# Side-chain requirements of a minibinder for a bacterial dehydratase

The target is 3-hydroxymyristoyl/3-hydroxydecanoyl-(acyl carrier protein) dehydratase from Lacticaseibacillus, an enzyme of fatty acid synthesis. Its modelled binding site is a largely β-strand surface of mixed nonpolar and polar residues, bordered by loops and a helical segment.

Target sequence: MMVMDTQTIQELIPNRYPIFYIDRVTDLVPDQSITAERYVSATDETLAPGTWQLPSTLIIETLAQAASILILKSPQFAGKTAYLASIGAADFLQPVTAGSIMELRVDMTKVRANMGIVATQALVDGQVAVTAELHFIVSPQVNA

Starting minibinder, 93 residues: RSRLRDFEDYDFEDMEFVEAMQGRDEDGNFHLFFLFYSEEGEYAIVVIIGHAAADPNNVLPSDILSTRVLEVTPEEFENLTAERGLELVEENQ

A model of the two together, with the target as the first chain:
């Protein structure tokens, strides 16, 4: 079941083509968790040539975008921006290849007034491909 | 000895966010400064440094060069500008 479509997601997070990776949200529990999906097409320009694999850094970016949705849906962070501050731990267990549907699971593990820590997983066919702990600073948008 | 510390070594539980600012160094790399302090007199700046080509309003994991915490004096904290922050980071590398 779809909870948020692509257009609704883009009203919430600033990511845009060609660096927008969340196709839909299928479950959202405010301040707790989100489940989202990315469809990895064979024509996806982000695939590594010759291997048909999504680069590990783009898997982390995909997870970060899903986490941003969860964070910014919290009323305490309304009108703010989520800045990825660090990657605490990451494990790359299996490659993600063309033709996959990535299920992106994010759980809020720690929340402070201006900081959040999330536990993230990317799954393909029910098996964990990547895990990562992400640390965010949440603040008003930093202007130049 | 450098006043720059790894971000992961800090616990911000008792610290209060004050403000944020942005600057660019001589190589064009952006610096995002997030100012925190505690009532016990601890003054810290989280500094996210990223690639010149990146959009600081839409930072990707691959755009981040480093994230550190700069411990500063109360005077440095109260008088901070983006330009001064850039100088402090350089002085303490």
């Amino acid at each position: 079941m779809m909870v948020m479509d692509t257009q609704t997601i883009q009203e919430l997070i600033p990511n845009r083509y060609p660096i927008f990776y969340i196709d839909r949200v299928t479950d959202l529990v405010p301040d707790q968790s989100i489940t989202a999906e990315r469809y990895v097409s064979a024509t996806d320009e982000t695939l590594a040539p010759g291997t048909w694999q999504l680069p590990s850094t783009l898997i982390i970016e995909t997870l970060a975008q899903a986490a941003s949705i969860l964070i910014l849906k919290s009323p305490q962070f309304a009108g703010k921006t989520a800045y990825l501050a660090s990657i605490g731990a990451a494990d790359f267990l299996q490659p993600v290849t063309a033709g996959s549907i990535m299920e992106l699971r994010v759980d809020m593990t720690k929340v402070r007034a201006n900081m959040g820590i999330v536990a993230t997983q990317a799954l393909v066919d029910g098996q964990v491909a990547v895990t990562a702990e992400l640390h965010f600073i949440v603040s008003p948008q930093v202007n130049a | 000895r450098s006043r720059l510390r790894d971000f992961e070594d800090y616990d911000f539980e008792d610290m209060e966010f004050v403000e944020a600012m942005q600057g660019r160094d001589e190589d064009g790399n952006f610096h995002l400064f997030f100012l925190f302090y505690s009532e016990e007199g601890e003054y810290a700046i989280v500094v996210i440094i990223g690639h010149a080509a990146a959009d600081p309003n839409n930072v990707l994991p691959s755009d981040i060069l480093s994230t550190r915490v700069l411990e500063v004096t109360p005077e440095e904290f109260e008088n901070l500008t983006a330009e001064r922050g850039l100088e402090l980071v350089e002085e303490n590398q």

The binder's sheet faces target Y83, A85, I137, S139 and V142, while its loops reach target R112 and M115 in one region and target N15, E61 and L84 in another. All structures and binding outcomes here are computational estimates, and none has been measured. Each step makes one mutation in the working design, the best variant so far, and is compared with it.

## 1. Position 61

Introducing P to V at position 61 gives a predicted improvement in binding. Valine keeps this loop residue's contacts with target I60, E61 and L84, and its backbone adds a hydrogen bond to target E61. Proline lacks a backbone NH, so supplying one plausibly helps. The mutation is carried forward.

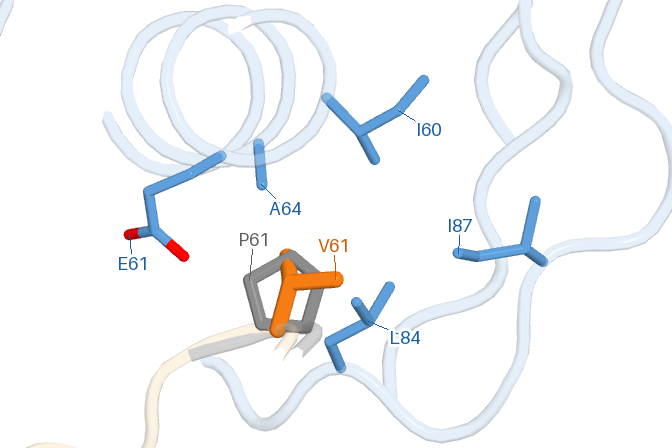
P to V at position 61, with the old side chain gray, the new one orange, and target I60, E61, A64, L84 and I87 blue. In every panel, a dashed line is a polar contact in that particular model; only those that persist from model to model count as bonds in the text.

## 2. Position 58

The computed reading of N to V at position 58 is a large loss in affinity. Valine lies against target P14 and N15 but cannot reproduce the loop asparagine's hydrogen bond to the latter, suggesting that this site prefers a polar partner.

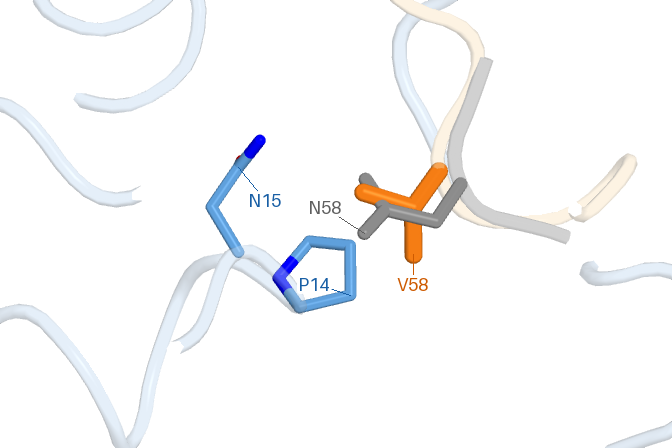
N to V at position 58, with target P14 and N15.

## 3. Position 34

With F to W at position 34 in place, the binder is predicted to underperform the working design by a wide margin. On strand 3, phenylalanine rests against target Y83, I137, S139 and V142. Tryptophan retains these neighbours and hydrogen bonds to the serine, but binder I64 leaves target L84. The larger ring may disturb the fit elsewhere.

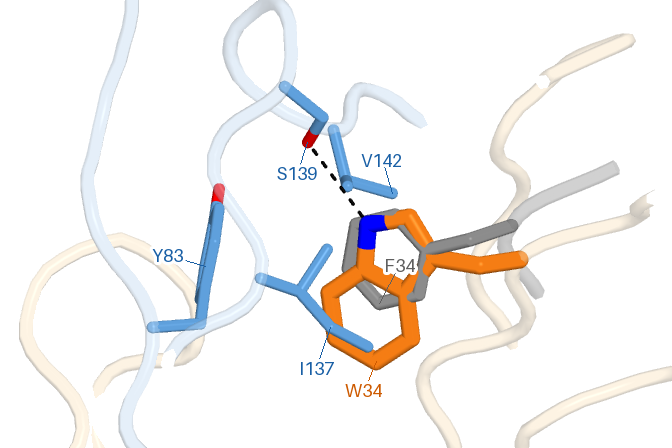
F to W at position 34, with target Y83, I137, S139 and V142.

## 4. Position 34

Given F to N at position 34, the variant is expected to fall far short of the working design. Asparagine touches target I137 and hydrogen bonds to target S139, but loses target Y83 and V142, and the binder shifts. A hydrogen bond apparently cannot replace the ring's broad nonpolar surface.

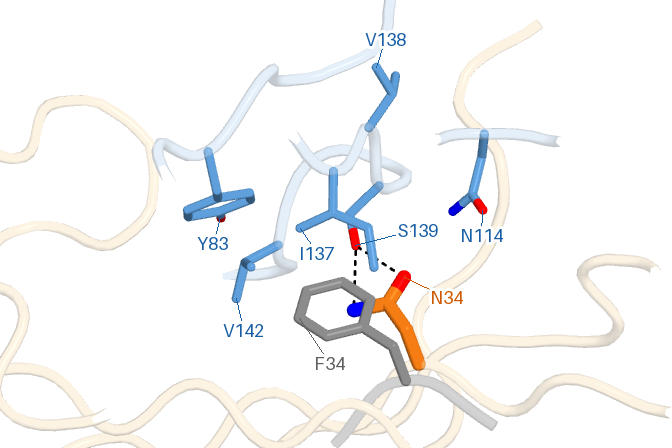
F to N at position 34, with target Y83, I137, S139 and V142.

## 5. Position 56

All told, the variant with P to Y at position 56 is predicted to bind more weakly. The loop proline only grazes target Y83, as tyrosine does target V142. Neighbouring binder N57 and N58 lose contact with target Q141 and P14, respectively, so proline may serve mainly to shape the loop.

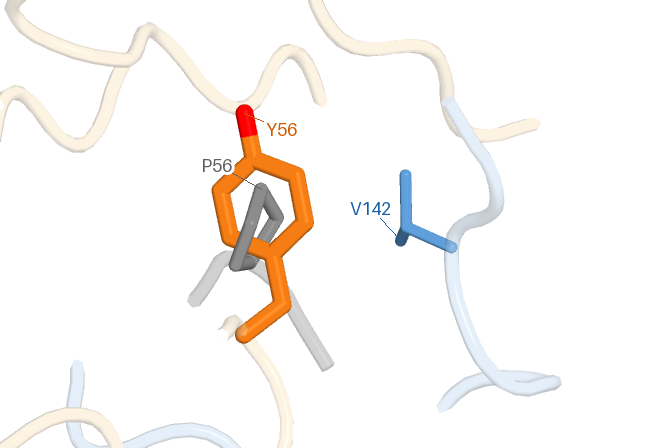
P to Y at position 56, with target V142.

## 6. Position 48

After I to A at position 48, modelled binding moves downward. Isoleucine reaches from strand 4 to target A85, whereas alanine makes no lasting contact. Its methyl group is probably too short to meet so small a partner.

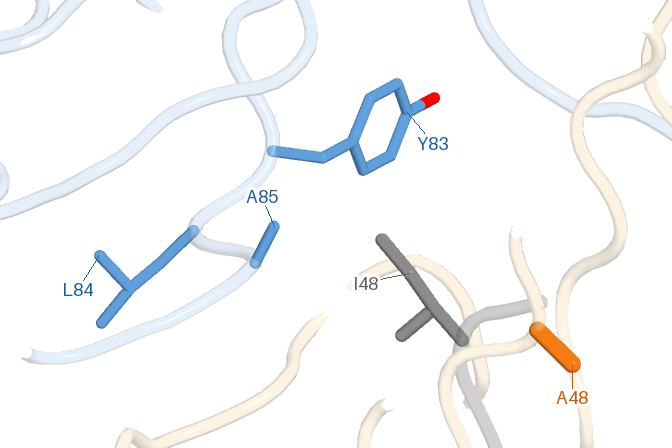
I to A at position 48, with target Y83, L84 and A85.

## 7. Position 64

Introducing I to Y at position 64 brings a steep decline in predicted binding. The loop isoleucine sits against target L84, which tyrosine scarcely reaches. The binder also shifts, losing contacts with target M115 and V142, which suggests that the long aromatic group fits poorly against the leucine.

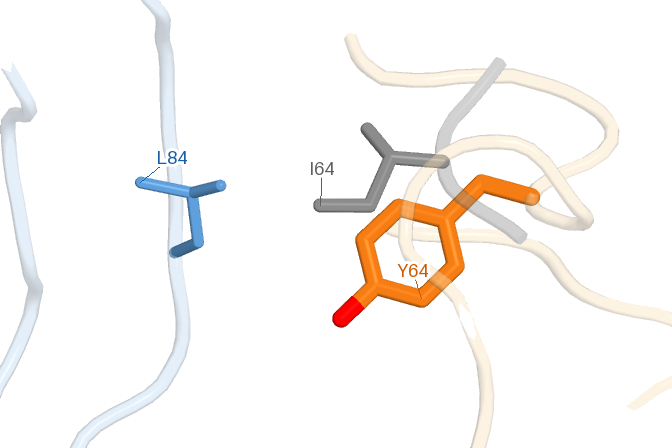
I to Y at position 64, with target L84.

## 8. Position 46

For V to F at position 46, the estimate is a large loss in affinity. On strand 4, phenylalanine keeps valine's contact with target I137 and adds target A85. However, binder I48 and T67 lose that same alanine, and binder I64 loses target L84. The ring seems to gain its contact by displacing its neighbours.

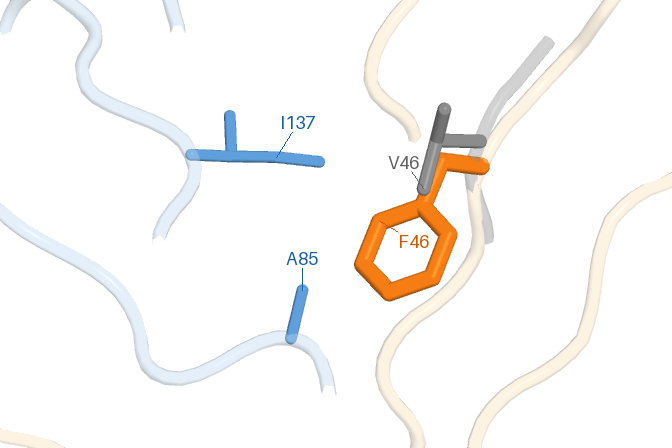
V to F at position 46, with target A85 and I137.

## 9. Position 34

With F to M at position 34, the binder is predicted to underperform the working design. Methionine holds target I137 and S139 but gives up target Y83 and V142. The penalty is milder than for tryptophan or asparagine, consistent with a flexible nonpolar chain partly filling a space suited to phenylalanine.

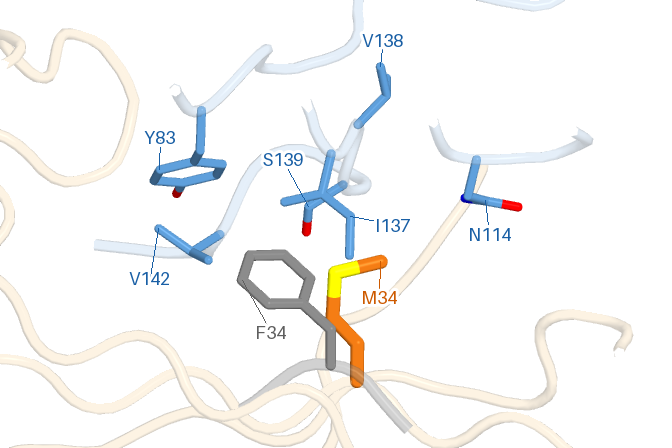
F to M at position 34, with target Y83, I137, S139 and V142.

## 10. Position 17

Given F to A at position 17, binding is expected to fall far below that of the working design. The strand 2 phenylalanine covers target N114, S139 and P140. Alanine retains only the asparagine, adding a backbone hydrogen bond to it, and binder F34 loses target V142. The lost packing probably outweighs the new bond.

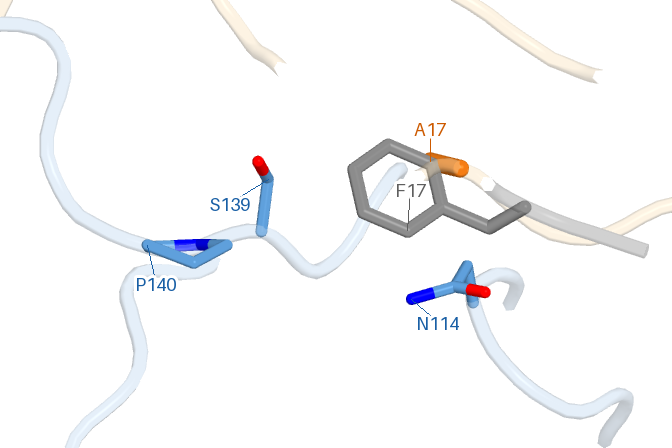
F to A at position 17, with target N114, S139 and P140.

## 11. Position 17

Overall, the variant with F to L at position 17 is predicted to bind more strongly. Leucine makes the same backbone hydrogen bond to target N114 as alanine, but still reaches target S139. Contact with target P140 appears dispensable if enough nonpolar bulk remains. L17 joins V61 in the working design.

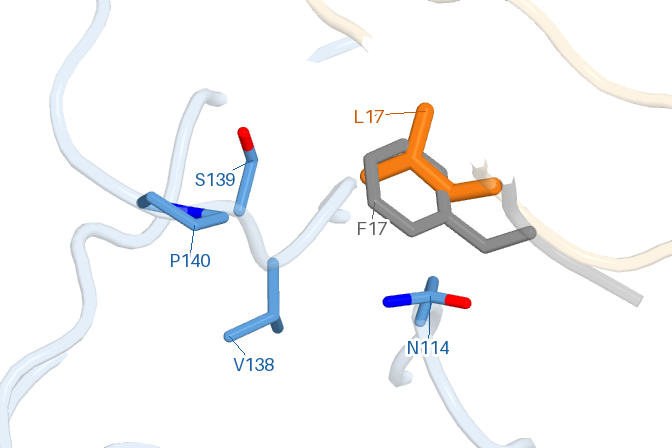
F to L at position 17, with target N114, V138, S139 and P140.

## 12. Position 8

Following E to L at position 8, computed binding moves downward. The loop glutamate only brushes target S86 in this comparison, and leucine settles against target H135. Meanwhile, binder E13 loses its salt bridge to target R112 and binder L17 its hydrogen bond to target N114. These indirect losses may explain the decline.

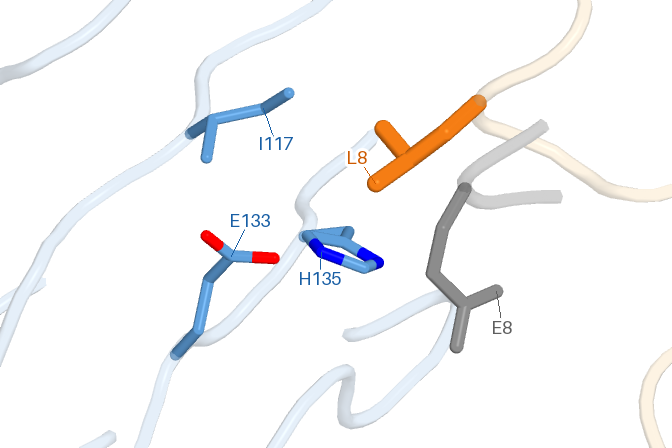
E to L at position 8, with the old binder overlaid on the new pose beside target I117, E133 and H135.

## 13. Position 56

Introducing P to F at position 56 produces a large predicted decline in binding. Both residues merely skim target Y83, and phenylalanine also skims target V142, so the contacts do not explain the result. As with tyrosine, losing proline's backbone constraint is a possible cause.

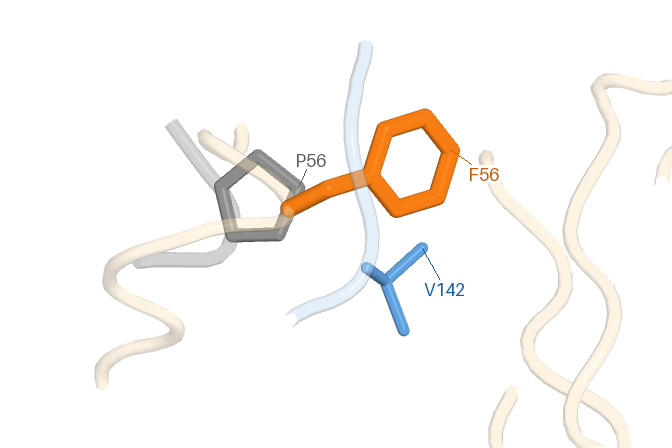
P to F at position 56, with target V142.

## 14. Position 58

The prediction for N to M at position 58 is a large loss in affinity. Methionine lies against target P14, N15 and I19, which asparagine touches only lightly in this comparison. Contacts alone do not account for the loss, although the valine result likewise points to a preference for the small polar amide.

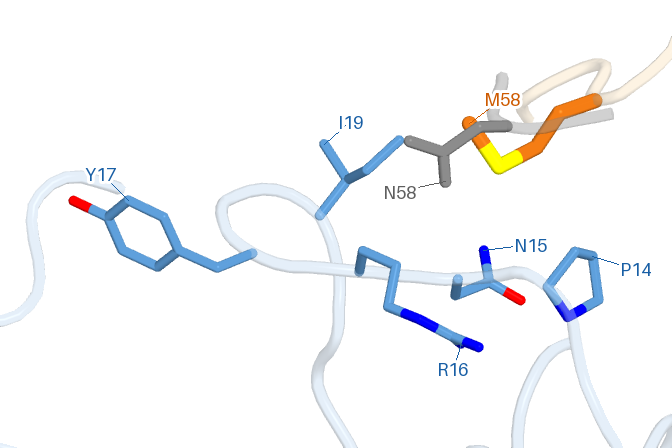
N to M at position 58, with target P14, N15, R16, Y17 and I19.

## 15. Position 59

With V to Y at position 59 in place, the binder is predicted to outperform the working design. The loop valine hardly engages target E61, whereas tyrosine hydrogen bonds to the backbone of target L84. Binder Q22 also gains contacts with target V142 and N143. Tyrosine's reach and hydroxyl group plausibly give the loop another anchor, and the mutation is kept.

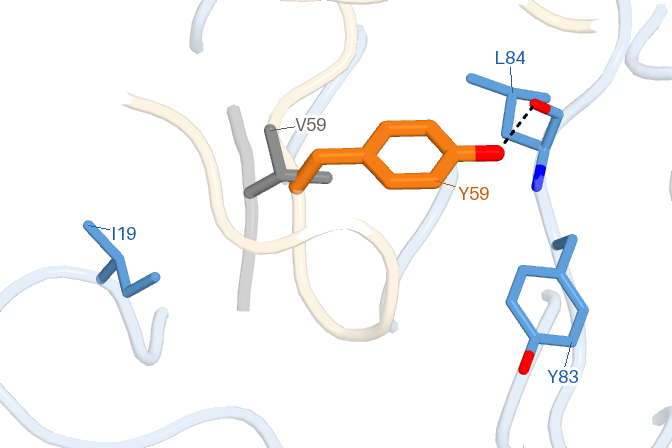
V to Y at position 59, with target I19, Y83 and L84.

## 16. Position 12

Given F to R at position 12, the variant is expected to fall short of the working design. The loop phenylalanine leans on target M115, while arginine finds no stable partner. New salt bridges from binder D11 to target K110 and R112 apparently do not compensate for separating the ring from the methionine.

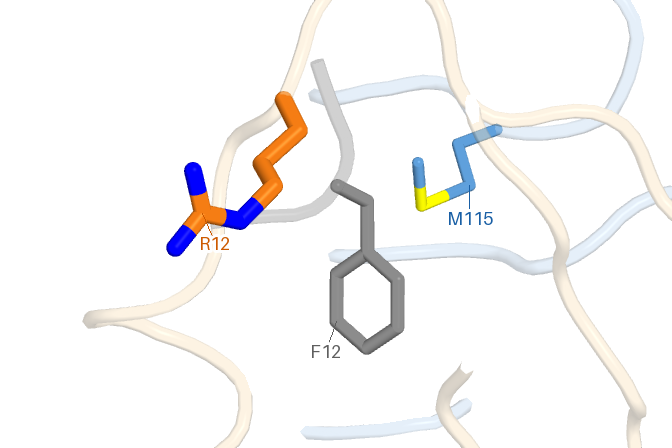
F to R at position 12, with target M115.

## 17. Position 32

On balance, the variant with L to V at position 32 is predicted to bind more weakly. Leucine on strand 3 spans target Y83 and V142, but valine reaches only the latter. Both are nonpolar, so length or branching probably makes the difference.

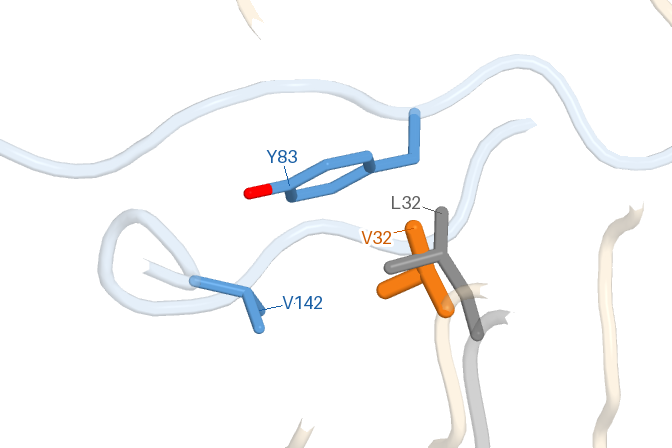
L to V at position 32, with target Y83 and V142.

## 18. Position 84

After R to E at position 84, modelled binding moves neither appreciably up nor down. Neither side chain makes sustained target contact from binder helix 2, which probably explains why the charge reversal is tolerated. The working design keeps arginine.

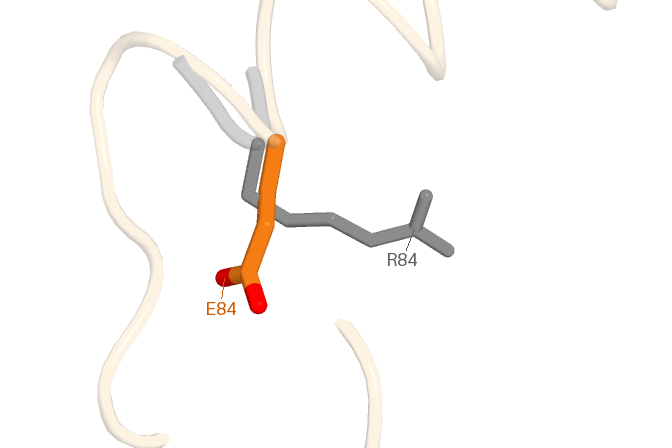
R to E at position 84, with no target residue close enough to draw.

## 19. Position 57

Introducing N to L at position 57 gives a predicted decline in binding. The loop asparagine hydrogen bonds to target Y83 and the backbone of target V142, and touches target Q141. Leucine keeps only the last contact, suggesting that the amide matters more than side-chain size.

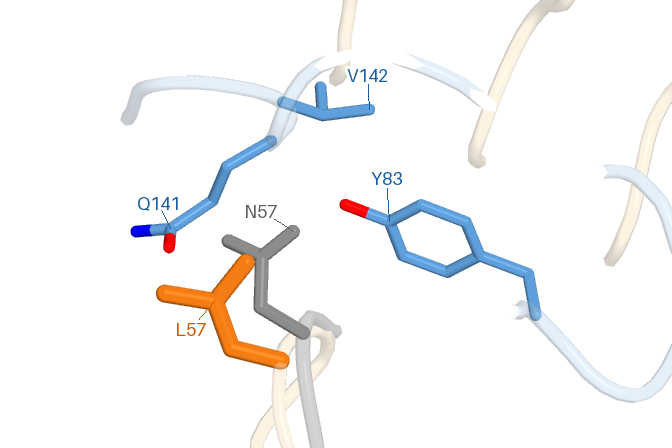
N to L at position 57, with target Y83, Q141 and V142.

## The resulting design and the target's preferences

The best design combines P to V at position 61, F to L at position 17 and V to Y at position 59. It is predicted to bind far better than the start, with a confidently modelled interface.

Final sequence: RSRLRDFEDYDFEDMELVEAMQGRDEDGNFHLFFLFYSEEGEYAIVVIIGHAAADPNNYLVSDILSTRVLEVTPEEFENLTAERGLELVEENQ

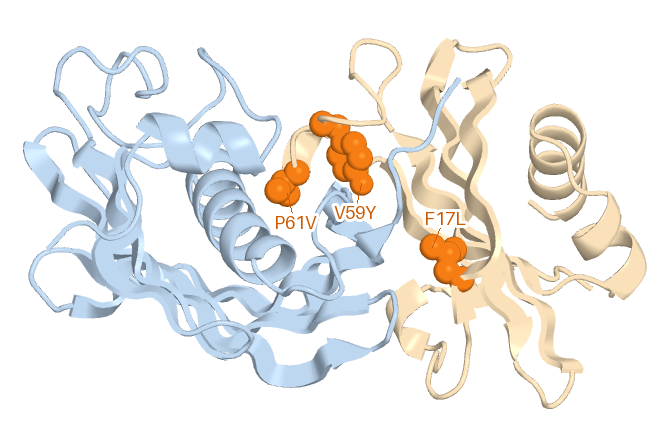
The final complex, with the target pale blue, the binder pale orange and side chains that differ from the start as orange spheres.

The predictions favor a closely fitted nonpolar sheet face. Binder F34 spans target Y83, I137, S139 and V142, supported by binder L32, V46 and I48. Size appears to matter in both directions: position 34 prefers phenylalanine, position 46 a compact side chain, and positions 32 and 48 longer aliphatic ones. At binder position 17, leucine suits target N114 and S139 better than alanine or phenylalanine.

In the loops, the predictions favor nonpolar residues against nonpolar partners, with binder F12 on target M115 and binder V61 and I64 on target L84. They also favor hydrogen bonding from binder N57 to target Y83 and V142, binder N58 to target N15, binder Y59 to the backbone of target L84, and the backbone of binder V61 to target E61. Binder P56 and E8 are best retained despite their modest direct contact.

The changes to avoid, on these predictions, are nonpolar replacements at binder positions 8, 57 and 58, aromatic rings at 46, 56 and 64, arginine at 12, and side chains too short to fill the sheet interface. An added contact is of doubtful value when it displaces those already in place.